# Antibody variants against a Plasmodium dehydratase

Target, Plasmodium 4a-hydroxytetrahydrobiopterin dehydratase: MIIFDKNKINTLIPLWNYKIKENCYNYIERKIIFPSFSQAWKFMNEISEHNEKINHHCKYINDYNKVKIKIYTHTLKDITEKDIKLANIIDDTLKNYDHEIKKEKTINK

Starting antibody Fv: VH: QVQLVQSGAEVKKPGASVKVSCKASGYTFEDYSINWVRQAPGQGLEWMGEIRILFDLIYYDEKFQGRVTMTRDTSISTAYMELSRLRSDDTAVYYCARDDGQGQEGAEYWGQGTTVTVSS VL: DIQMTQSPSFLSASVGDRVTITCRASQSVRSYLAWYQQKPEKAPKRLIYKASTLASGVPSRFSGSGSGTEFTLTISSLQPEDFATYYCQQSKSTPYTFGQGTKLEIK

Here is the predicted structure of the unmutated complex.
Amino acid sequence: MIIFDKNKINTLIPLWNYKIKENCYNYIERKIIFPSFSQAWKFMNEISEHNEKINHHCKYINDYNKVKIKIYTHTLKDITEKDIKLANIIDDTLKNYDHEIKKEKTINK
Amino acid sequence: QVQLVQSGAEVKKPGASVKVSCKASGYTFEDYSINWVRQAPGQGLEWMGEIRILFDLIYYDEKFQGRVTMTRDTSISTAYMELSRLRSDDTAVYYCARDDGQGQEGAEYWGQGTTVTVSS
Amino acid sequence: DIQMTQSPSFLSASVGDRVTITCRASQSVRSYLAWYQQKPEKAPKRLIYKASTLASGVPSRFSGSGSGTEFTLTISSLQPEDFATYYCQQSKSTPYTFGQGTKLEIK
Repeated sequence: MIIFDKNKINTLIPLWNYKIKENCYNYIERKIIFPSFSQAWKFMNEISEHNEKINHHCKYINDYNKVKIKIYTHTLKDITEKDIKLANIIDDTLKNYDHEIKKEKTINK
Repeated sequence: QVQLVQSGAEVKKPGASVKVSCKASGYTFEDYSINWVRQAPGQGLEWMGEIRILFDLIYYDEKFQGRVTMTRDTSISTAYMELSRLRSDDTAVYYCARDDGQGQEGAEYWGQGTTVTVSS
Repeated sequence: DIQMTQSPSFLSASVGDRVTITCRASQSVRSYLAWYQQKPEKAPKRLIYKASTLASGVPSRFSGSGSGTEFTLTISSLQPEDFATYYCQQSKSTPYTFGQGTKLEIK
């Protein structure tokens, strides 16, 4: 398996944030705001079917109409092709939903 | 500069297969996807499928009923489209085109096209 | 599958005219729509993506608008090099279908 760095991730899946959990693992994260809880839940149910189909899962954090998704390969504690593939499937699925994208801003001037 | 250079024209008989190549240069081949689009004489554009190069994720238009196969060879930055069990109505110009693999920005770069003629 | 229908199929106009071409989707494609220009014997050229974003190197006389099911390509002042066939394409869901095309001819 190939390990992907921040520059490659920004190119391949630009809507995702590369994150480091200090001394633990690297992961990708996407934050999404839906118009309603119902839409957020429908989205997570649809992605859950893909998780099972490709046998690769992620962490869902849901607060009402907000969903945060965290993905990494647990055995390697890092980001592999499996994580990028799941991120692509999530992005394709999101085309069917009204949503806001919460990409972290660059603070430097 | 980004370029997509396709293989030359082909003349085939019904029932045969054709394999069209699309050689990419000027960018990192694995970072993008390749779409295949055809155009019959005097007709409009018809999307055939997409291959996302990095992890070989492929989407086909089901109109081709399993007759199309899309592959790539990353060692030579080349994508392939093979169409089998050719019929006369498969006569068309076949294009490869690069997009971002998420359908956000459409196809910015196109190959020159490959004419495939199917006649008895 | 999402059907894309362009209107008109043929359009005759003079240099300097304002030209409008419409594209209608059979179901919502949100903003996942691109416009292409194609001249005889040439590959398509991308003009507009995300319904209204002008592609790099495309003259500002081209503009796109719309969302959901109805989209418009506008050429504000037609130039001789704009006589071509124009296609819309949706990229909301596969297959990424094209409209049937609009041929723009010299009057």

The site is largely helical. It includes target Lys8, Thr11 and Leu12, a stretch from Glu81 to Asn96, and loop residues such as Phe4, Ile13, Pro14, Tyr97 and Asp98.

Antibody residues are labelled heavy or light, and unlabelled residues belong to the target. Numbering is sequential along each chain. All structures and effects on binding come from computation, not experiment. Each design is made from the reference, the best design so far, and compared with it. The starting Fv is the first reference.

## 1. Heavy R52Y

Heavy Arg52, in CDR-H2, hydrogen-bonds to target Asn88 and forms a salt bridge with Asp92. What does tyrosine do here?

Result: Predicted binding is much weaker, and the model finds no reliable pose. Tyrosine is uncharged, so losing the salt bridge is a likely cause.

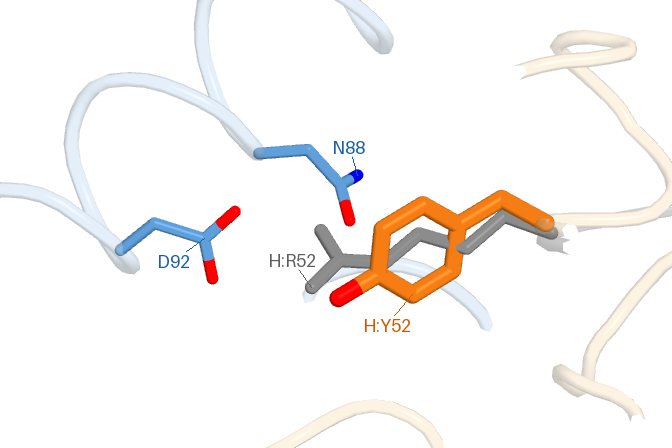
Heavy R52Y laid onto the reference pose, with the old side chain gray, the new one orange, and target Asn88 and Asp92 blue. Throughout, dashed lines are the polar contacts of just the one model drawn; the discussion ignores those that don't recur across predictions.

## 2. Heavy G101F + light S91Y

Heavy Gly101, in CDR-H3, only grazes Asn88, while light Ser91, in CDR-L3, makes a backbone hydrogen bond to Lys95. How do two aromatic replacements fare?

Result: The pair is predicted to improve binding greatly and becomes the reference. Heavy Phe101 rests against Leu12 and Asn88, and light Tyr91 keeps the backbone bond. Heavy Gln102 and heavy Gly103 gain hydrogen bonds to Asn88 and Lys95, respectively. The phenyl ring may fill empty space, though neither change is tested alone.

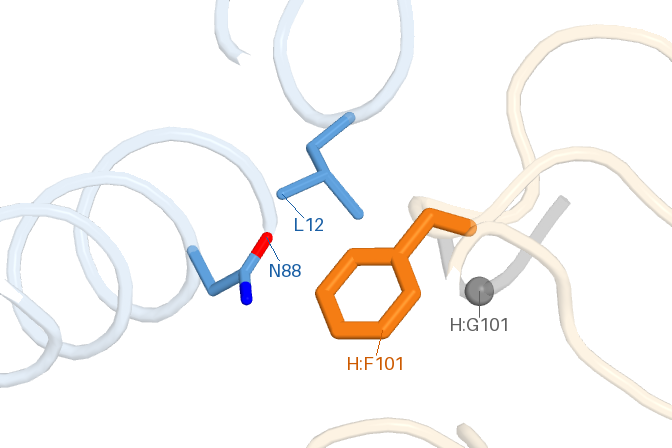
Heavy G101F beside target Leu12 and Asn88.

## 3. Heavy R52K + light K92L

Heavy Arg52 pairs with Asp92, and light Lys92, in CDR-L3, lies against Lys95 and Asn96. What follows when they become lysine and leucine?

Result: Predicted binding is weaker. Heavy Lys52 bonds to Asn88 but lacks the salt bridge, and light Leu92 touches only Lys95. Positive charge alone may not reproduce arginine's reach and geometry, but either change could be responsible.

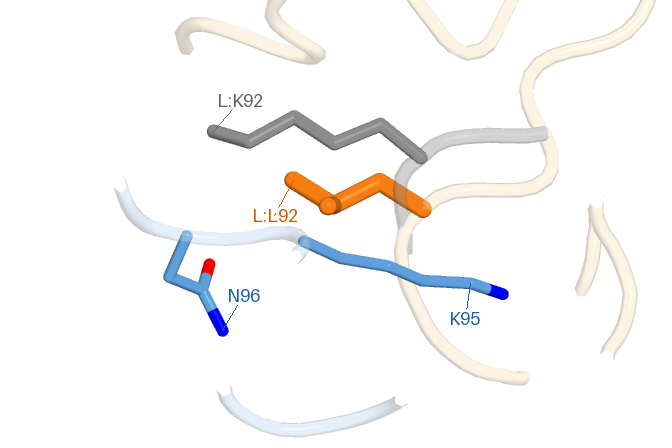
Light K92L with target Lys95 and Asn96.

## 4. Light R30L + K92Y

Light Arg30, in CDR-L1, forms a salt bridge with Asp98 and a hydrogen bond to the Tyr97 backbone. Light Lys92 touches Lys95 and Asn96. What if both become uncharged?

Result: This design is far less likely to bind, by the model, and its placement is uncertain. Removing two positive charges near acidic Asp98 may be the cause.

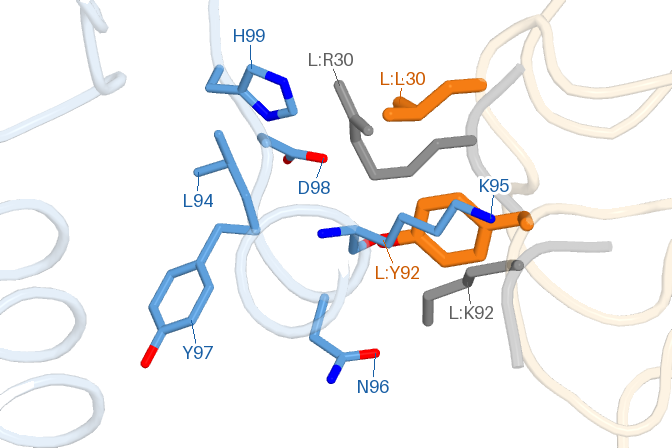
Light R30L + K92Y near target Lys95, Asn96, Tyr97 and Asp98.

## 5. Heavy Q102P + light R30K

Heavy Gln102, in CDR-H3, touches Ile13 and hydrogen-bonds to Asn88 and Asp91. Light Arg30 holds Tyr97 and Asp98. How do proline and lysine compare?

Result: Together they are predicted to impair binding. Proline meets Asp91 and Asp92 without hydrogen bonds, while lysine keeps the Tyr97 backbone bond but loses Asp98. Both losses of polar contact could contribute.

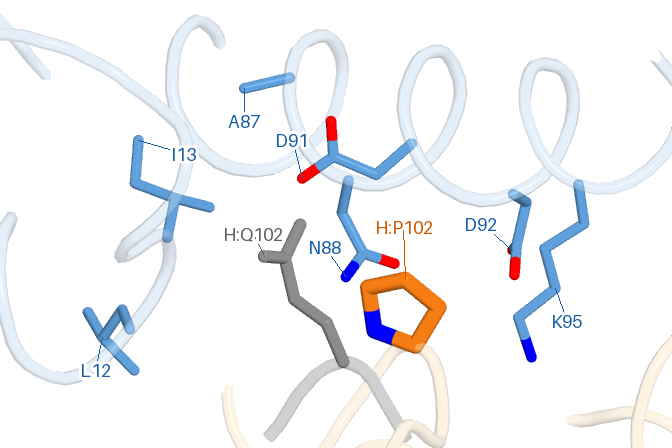
Heavy Q102P among target Ile13, Asn88, Asp91 and Asp92.

## 6. Light Y32N

Light Tyr32, in CDR-L1, lies against Lys95. What is the effect of a smaller, polar asparagine?

Result: The change is predicted to weaken binding. Asparagine makes no lasting target contact, and some heavy-chain packing at Lys8 and Thr11 disappears. The ring probably offers the long lysine side chain a surface that asparagine cannot.

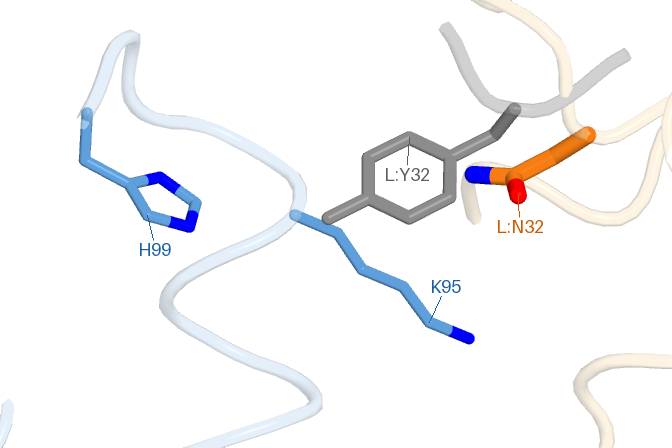
Light Y32N near target Lys95 and His99.

## 7. Heavy Q102W

The amide of heavy Gln102 bonds to Asn88 and Asp91, next to Ile13. How does tryptophan fare in its place?

Result: Predicted binding is much weaker. Tryptophan lies against Pro14 and Leu15 instead, and the glutamine's hydrogen bonds are gone. The new hydrophobic contact apparently cannot compensate for them.

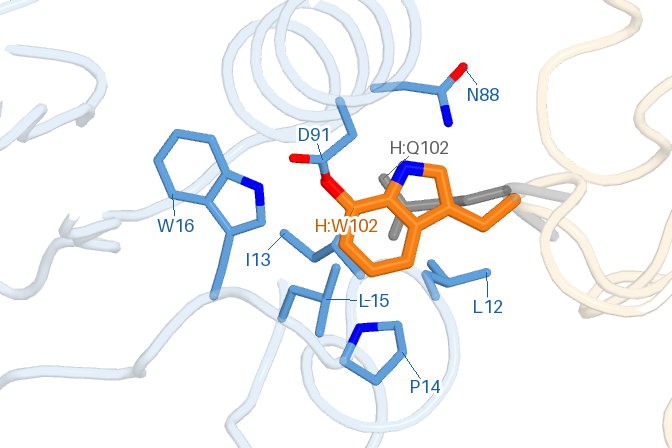
Heavy Q102W with target Pro14, Leu15, Asn88 and Asp91.

## 8. Heavy F55Y + F101R

Heavy Phe55, in CDR-H2, contacts Glu81, Ile84 and Lys85, while heavy Phe101 covers Leu12 and Asn88. What do tyrosine and arginine bring?

Result: The design is less likely to bind, by the model. Tyrosine gains a hydrogen bond to Asn88 but leaves Glu81, and arginine touches only Pro14. Lost packing at Leu12 may outweigh the new bond, although the two effects cannot be separated.

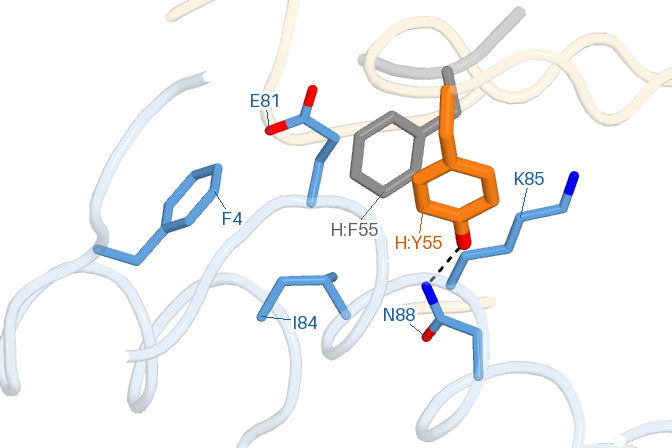
Heavy F55Y beside target Glu81, Ile84, Lys85 and Asn88.

## 9. Light R30K

Light Arg30 engages the Tyr97 backbone and the charge of Asp98. What happens when lysine is the only change?

Result: Lysine alone is predicted to impair binding. As in design 5, the backbone bond survives and the salt bridge does not. Arginine's broad guanidinium group seems better able to span both partners.

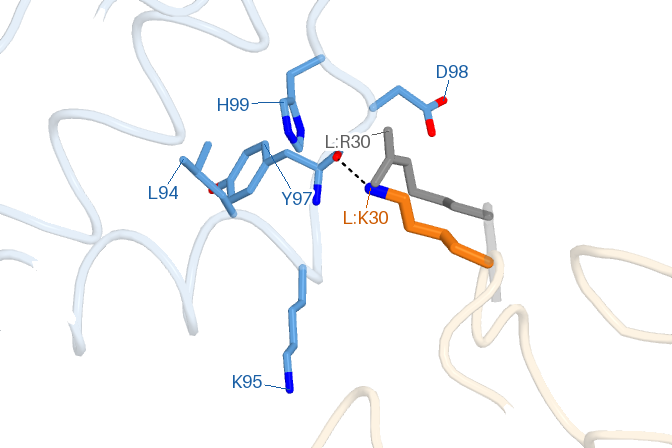
Light R30K with target Tyr97 and Asp98.

## 10. Light K92E

Light Lys92 rests against target Lys95 and Asn96. What does reversing its charge do?

Result: Glutamate is predicted to weaken binding sharply, and no dependable pose emerges. Repulsion from the site's aspartates is possible, but the earlier contacts do not explain the loss, since Lys95 might be expected to welcome an acid.

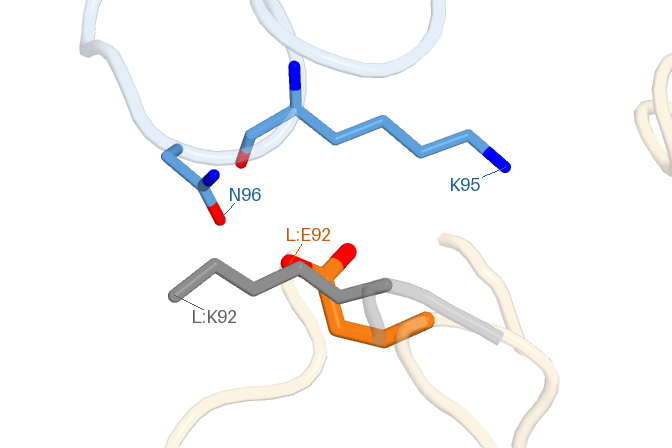
Light K92E near target Lys95 and Asn96.

## 11. Heavy F55V

Heavy Phe55 sits on the helix at Glu81, Ile84 and Lys85. How does the smaller valine compare?

Result: Predicted binding is stronger, and this design becomes the reference. Valine touches the same residues, heavy Leu57 now reaches Lys85 and Ile89, and heavy Arg52 bonds to Asn88. Some packing at Lys8 and Thr11 is lost, but a compact side chain may let CDR-H2 settle closer to the helix.

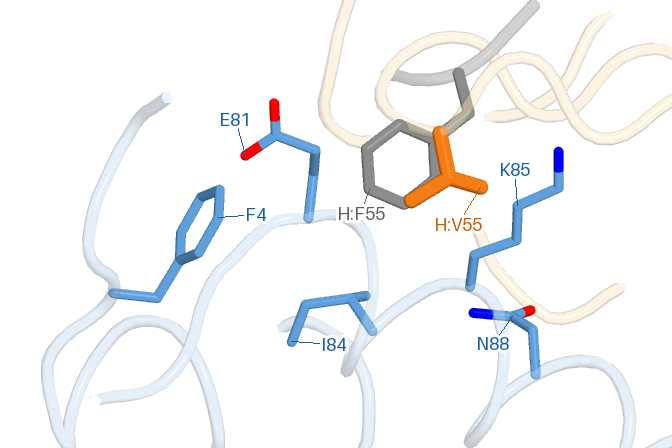
Heavy F55V against target Glu81, Ile84 and Lys85.

## 12. Heavy R52H + L54S

Heavy Arg52 bonds to Asn88 and Asp92, though it sits near positively charged Lys95. Heavy Leu54, in the same loop, touches Phe4. What comes of shortening both?

Result: The pair is predicted to weaken binding. Histidine keeps the Asn88 bond without the salt bridge, and serine only skims Phe4, Leu12 and Glu81. Heavy Tyr59 also loses Asp92. Lost charge pairing and thinner hydrophobic contact may both matter.

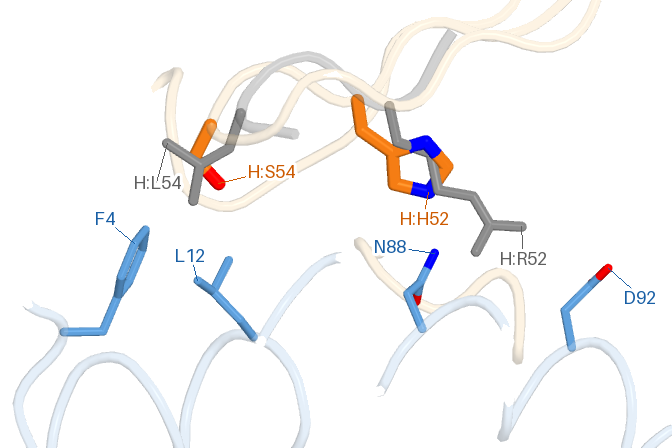
Heavy R52H + L54S with target Phe4, Leu12, Asn88 and Asp92.

## 13. Heavy V55Y + F101N

Heavy Val55 touches Glu81, Ile84 and Lys85, and heavy Phe101 now contacts Leu12, Ile84 and Asn88. How do tyrosine and asparagine perform?

Result: By the model, this design is much less likely to bind. Tyrosine again bonds to Asn88, but asparagine hardly reaches Leu12 or Asn88. As in design 8, the cause could be the missing phenyl ring, the bulky tyrosine or both.

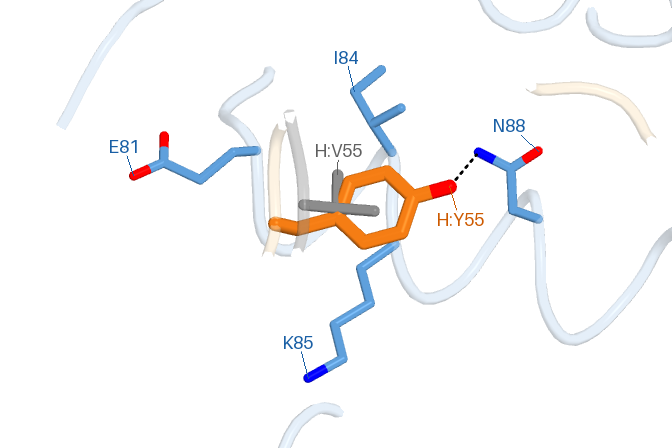
Heavy V55Y beside target Glu81, Ile84, Lys85 and Asn88.

## 14. Heavy D31W + L57V

Heavy Asp31, in CDR-H1, forms a salt bridge with Lys8 and touches Leu12. Heavy Leu57, in CDR-H2, meets Lys85 and Ile89. What if the first grows and the second shrinks?

Result: Predicted binding is far weaker. Tryptophan covers Lys8, Thr11 and Leu12 but cannot form the salt bridge, and valine loses Ile89. Either loss could outweigh the added packing.

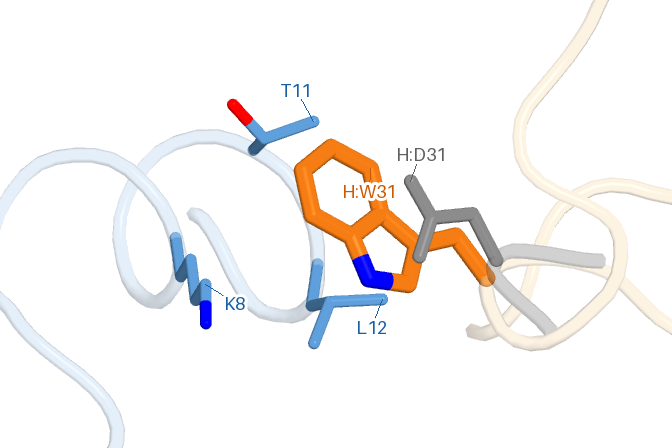
Heavy D31W with target Lys8, Thr11 and Leu12.

## 15. Heavy D99G

Heavy Asp99, in CDR-H3, has no persistent contact with the target. What does removing its side chain do?

Result: The change is predicted to strengthen binding and is carried into the reference. Glycine has no steady contact either, but heavy Leu54 gains packing against Leu12, as do heavy Arg52 and heavy Leu57 against Asn88. Light-chain contacts with Asn96 are lost. The benefit is presumably indirect, perhaps through loop shape or reduced negative charge.

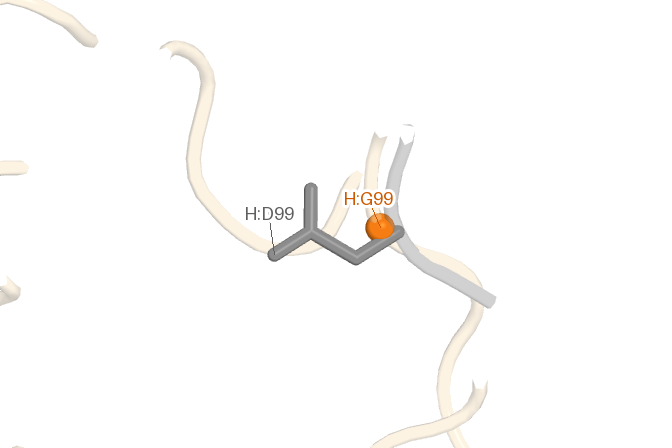
Heavy D99G, with no target residue close enough to be drawn.

## 16. Heavy L57F

Heavy Leu57 now lies across Lys85, Asn88 and Ile89. How does phenylalanine fare there?

Result: It is predicted to impair binding. The ring keeps the same partners, but heavy Arg52 loses its packing against Asn88, heavy Phe101 its backbone bond to that residue, and heavy Val55 its contact with Lys85. The extra bulk may displace these neighbours.

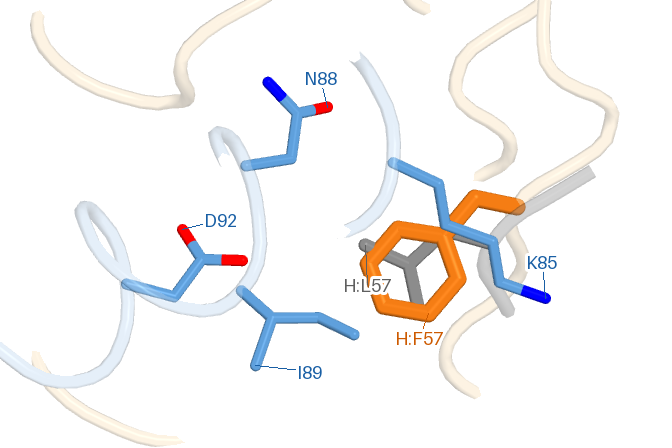
Heavy L57F against target Lys85, Asn88 and Ile89.

## 17. Heavy D31M + R52H

Heavy Asp31 pairs with Lys8, while heavy Arg52 pairs with Asp92 and bonds to Asn88. What happens with methionine and histidine?

Result: The changes are predicted to weaken binding greatly. Methionine lies along Lys8, Thr11 and Leu12, and histidine only brushes Asn88. Losing the salt bridge at each position is a plausible explanation, though their shares are unknown.

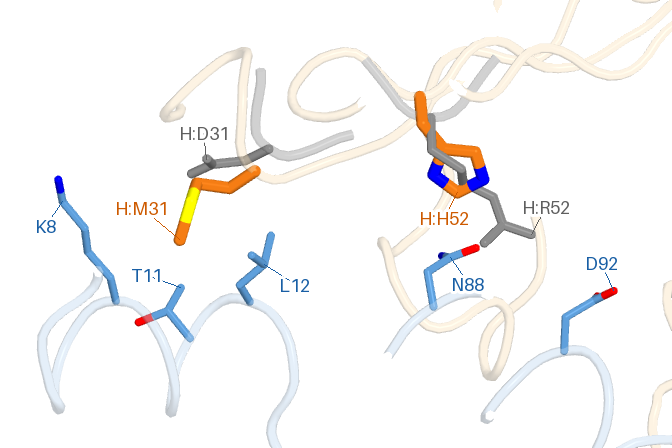
Heavy D31M + R52H with target Lys8, Leu12, Asn88 and Asp92.

## What this target wants from a binder

Design 15 is the best overall, with much stronger predicted binding than the start. It carries heavy F55V + D99G + G101F and light S91Y.

Its sequence: VH: QVQLVQSGAEVKKPGASVKVSCKASGYTFEDYSINWVRQAPGQGLEWMGEIRILVDLIYYDEKFQGRVTMTRDTSISTAYMELSRLRSDDTAVYYCARGDFQGQEGAEYWGQGTTVTVSS VL: DIQMTQSPSFLSASVGDRVTITCRASQSVRSYLAWYQQKPEKAPKRLIYKASTLASGVPSRFSGSGSGTEFTLTISSLQPEDFATYYCQQYKSTPYTFGQGTKLEIK

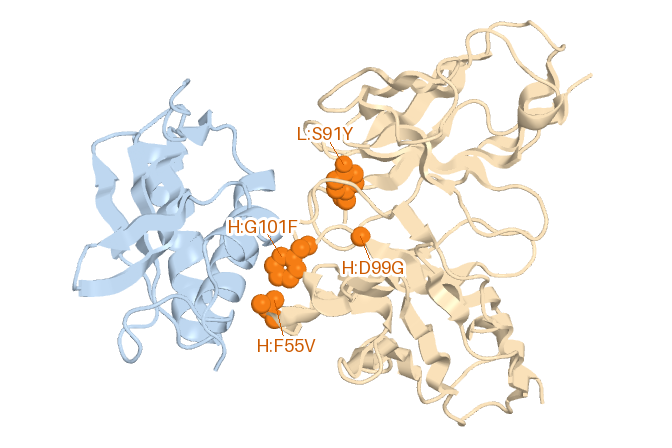
The final complex, with the target pale blue, the antibody pale orange, and side chains that differ from the start as orange spheres.

The predictions favor hydrophobic packing sized to the surface: heavy Phe101 against Leu12, Ile13, Ile84 and Asn88, heavy Leu54 against Phe4 and Leu12, and heavy Val55 and heavy Leu57 along the helix. Away from direct contact, they prefer glycine to aspartate at heavy 99.

Around this patch, they favor specific polar partners: heavy Asp31 for Lys8, heavy Arg52 for Asn88 and Asp92, heavy Gln102 for Asp91, and light Arg30 for Asp98. Heavy Tyr59 also bonds to Asp92. Target Lys95 is held by packing from light Tyr32 and light Lys92, and by backbone bonds from heavy Gly103 and light Tyr91.

Single changes argue against tyrosine at heavy 52, phenylalanine at heavy 55 or 57, tryptophan at heavy 102, lysine at light 30, asparagine at light 32 and glutamate at light 92. Paired changes suggest, less firmly, avoiding polar replacements for heavy Leu54 or heavy Phe101, and hydrophobic ones for heavy Asp31.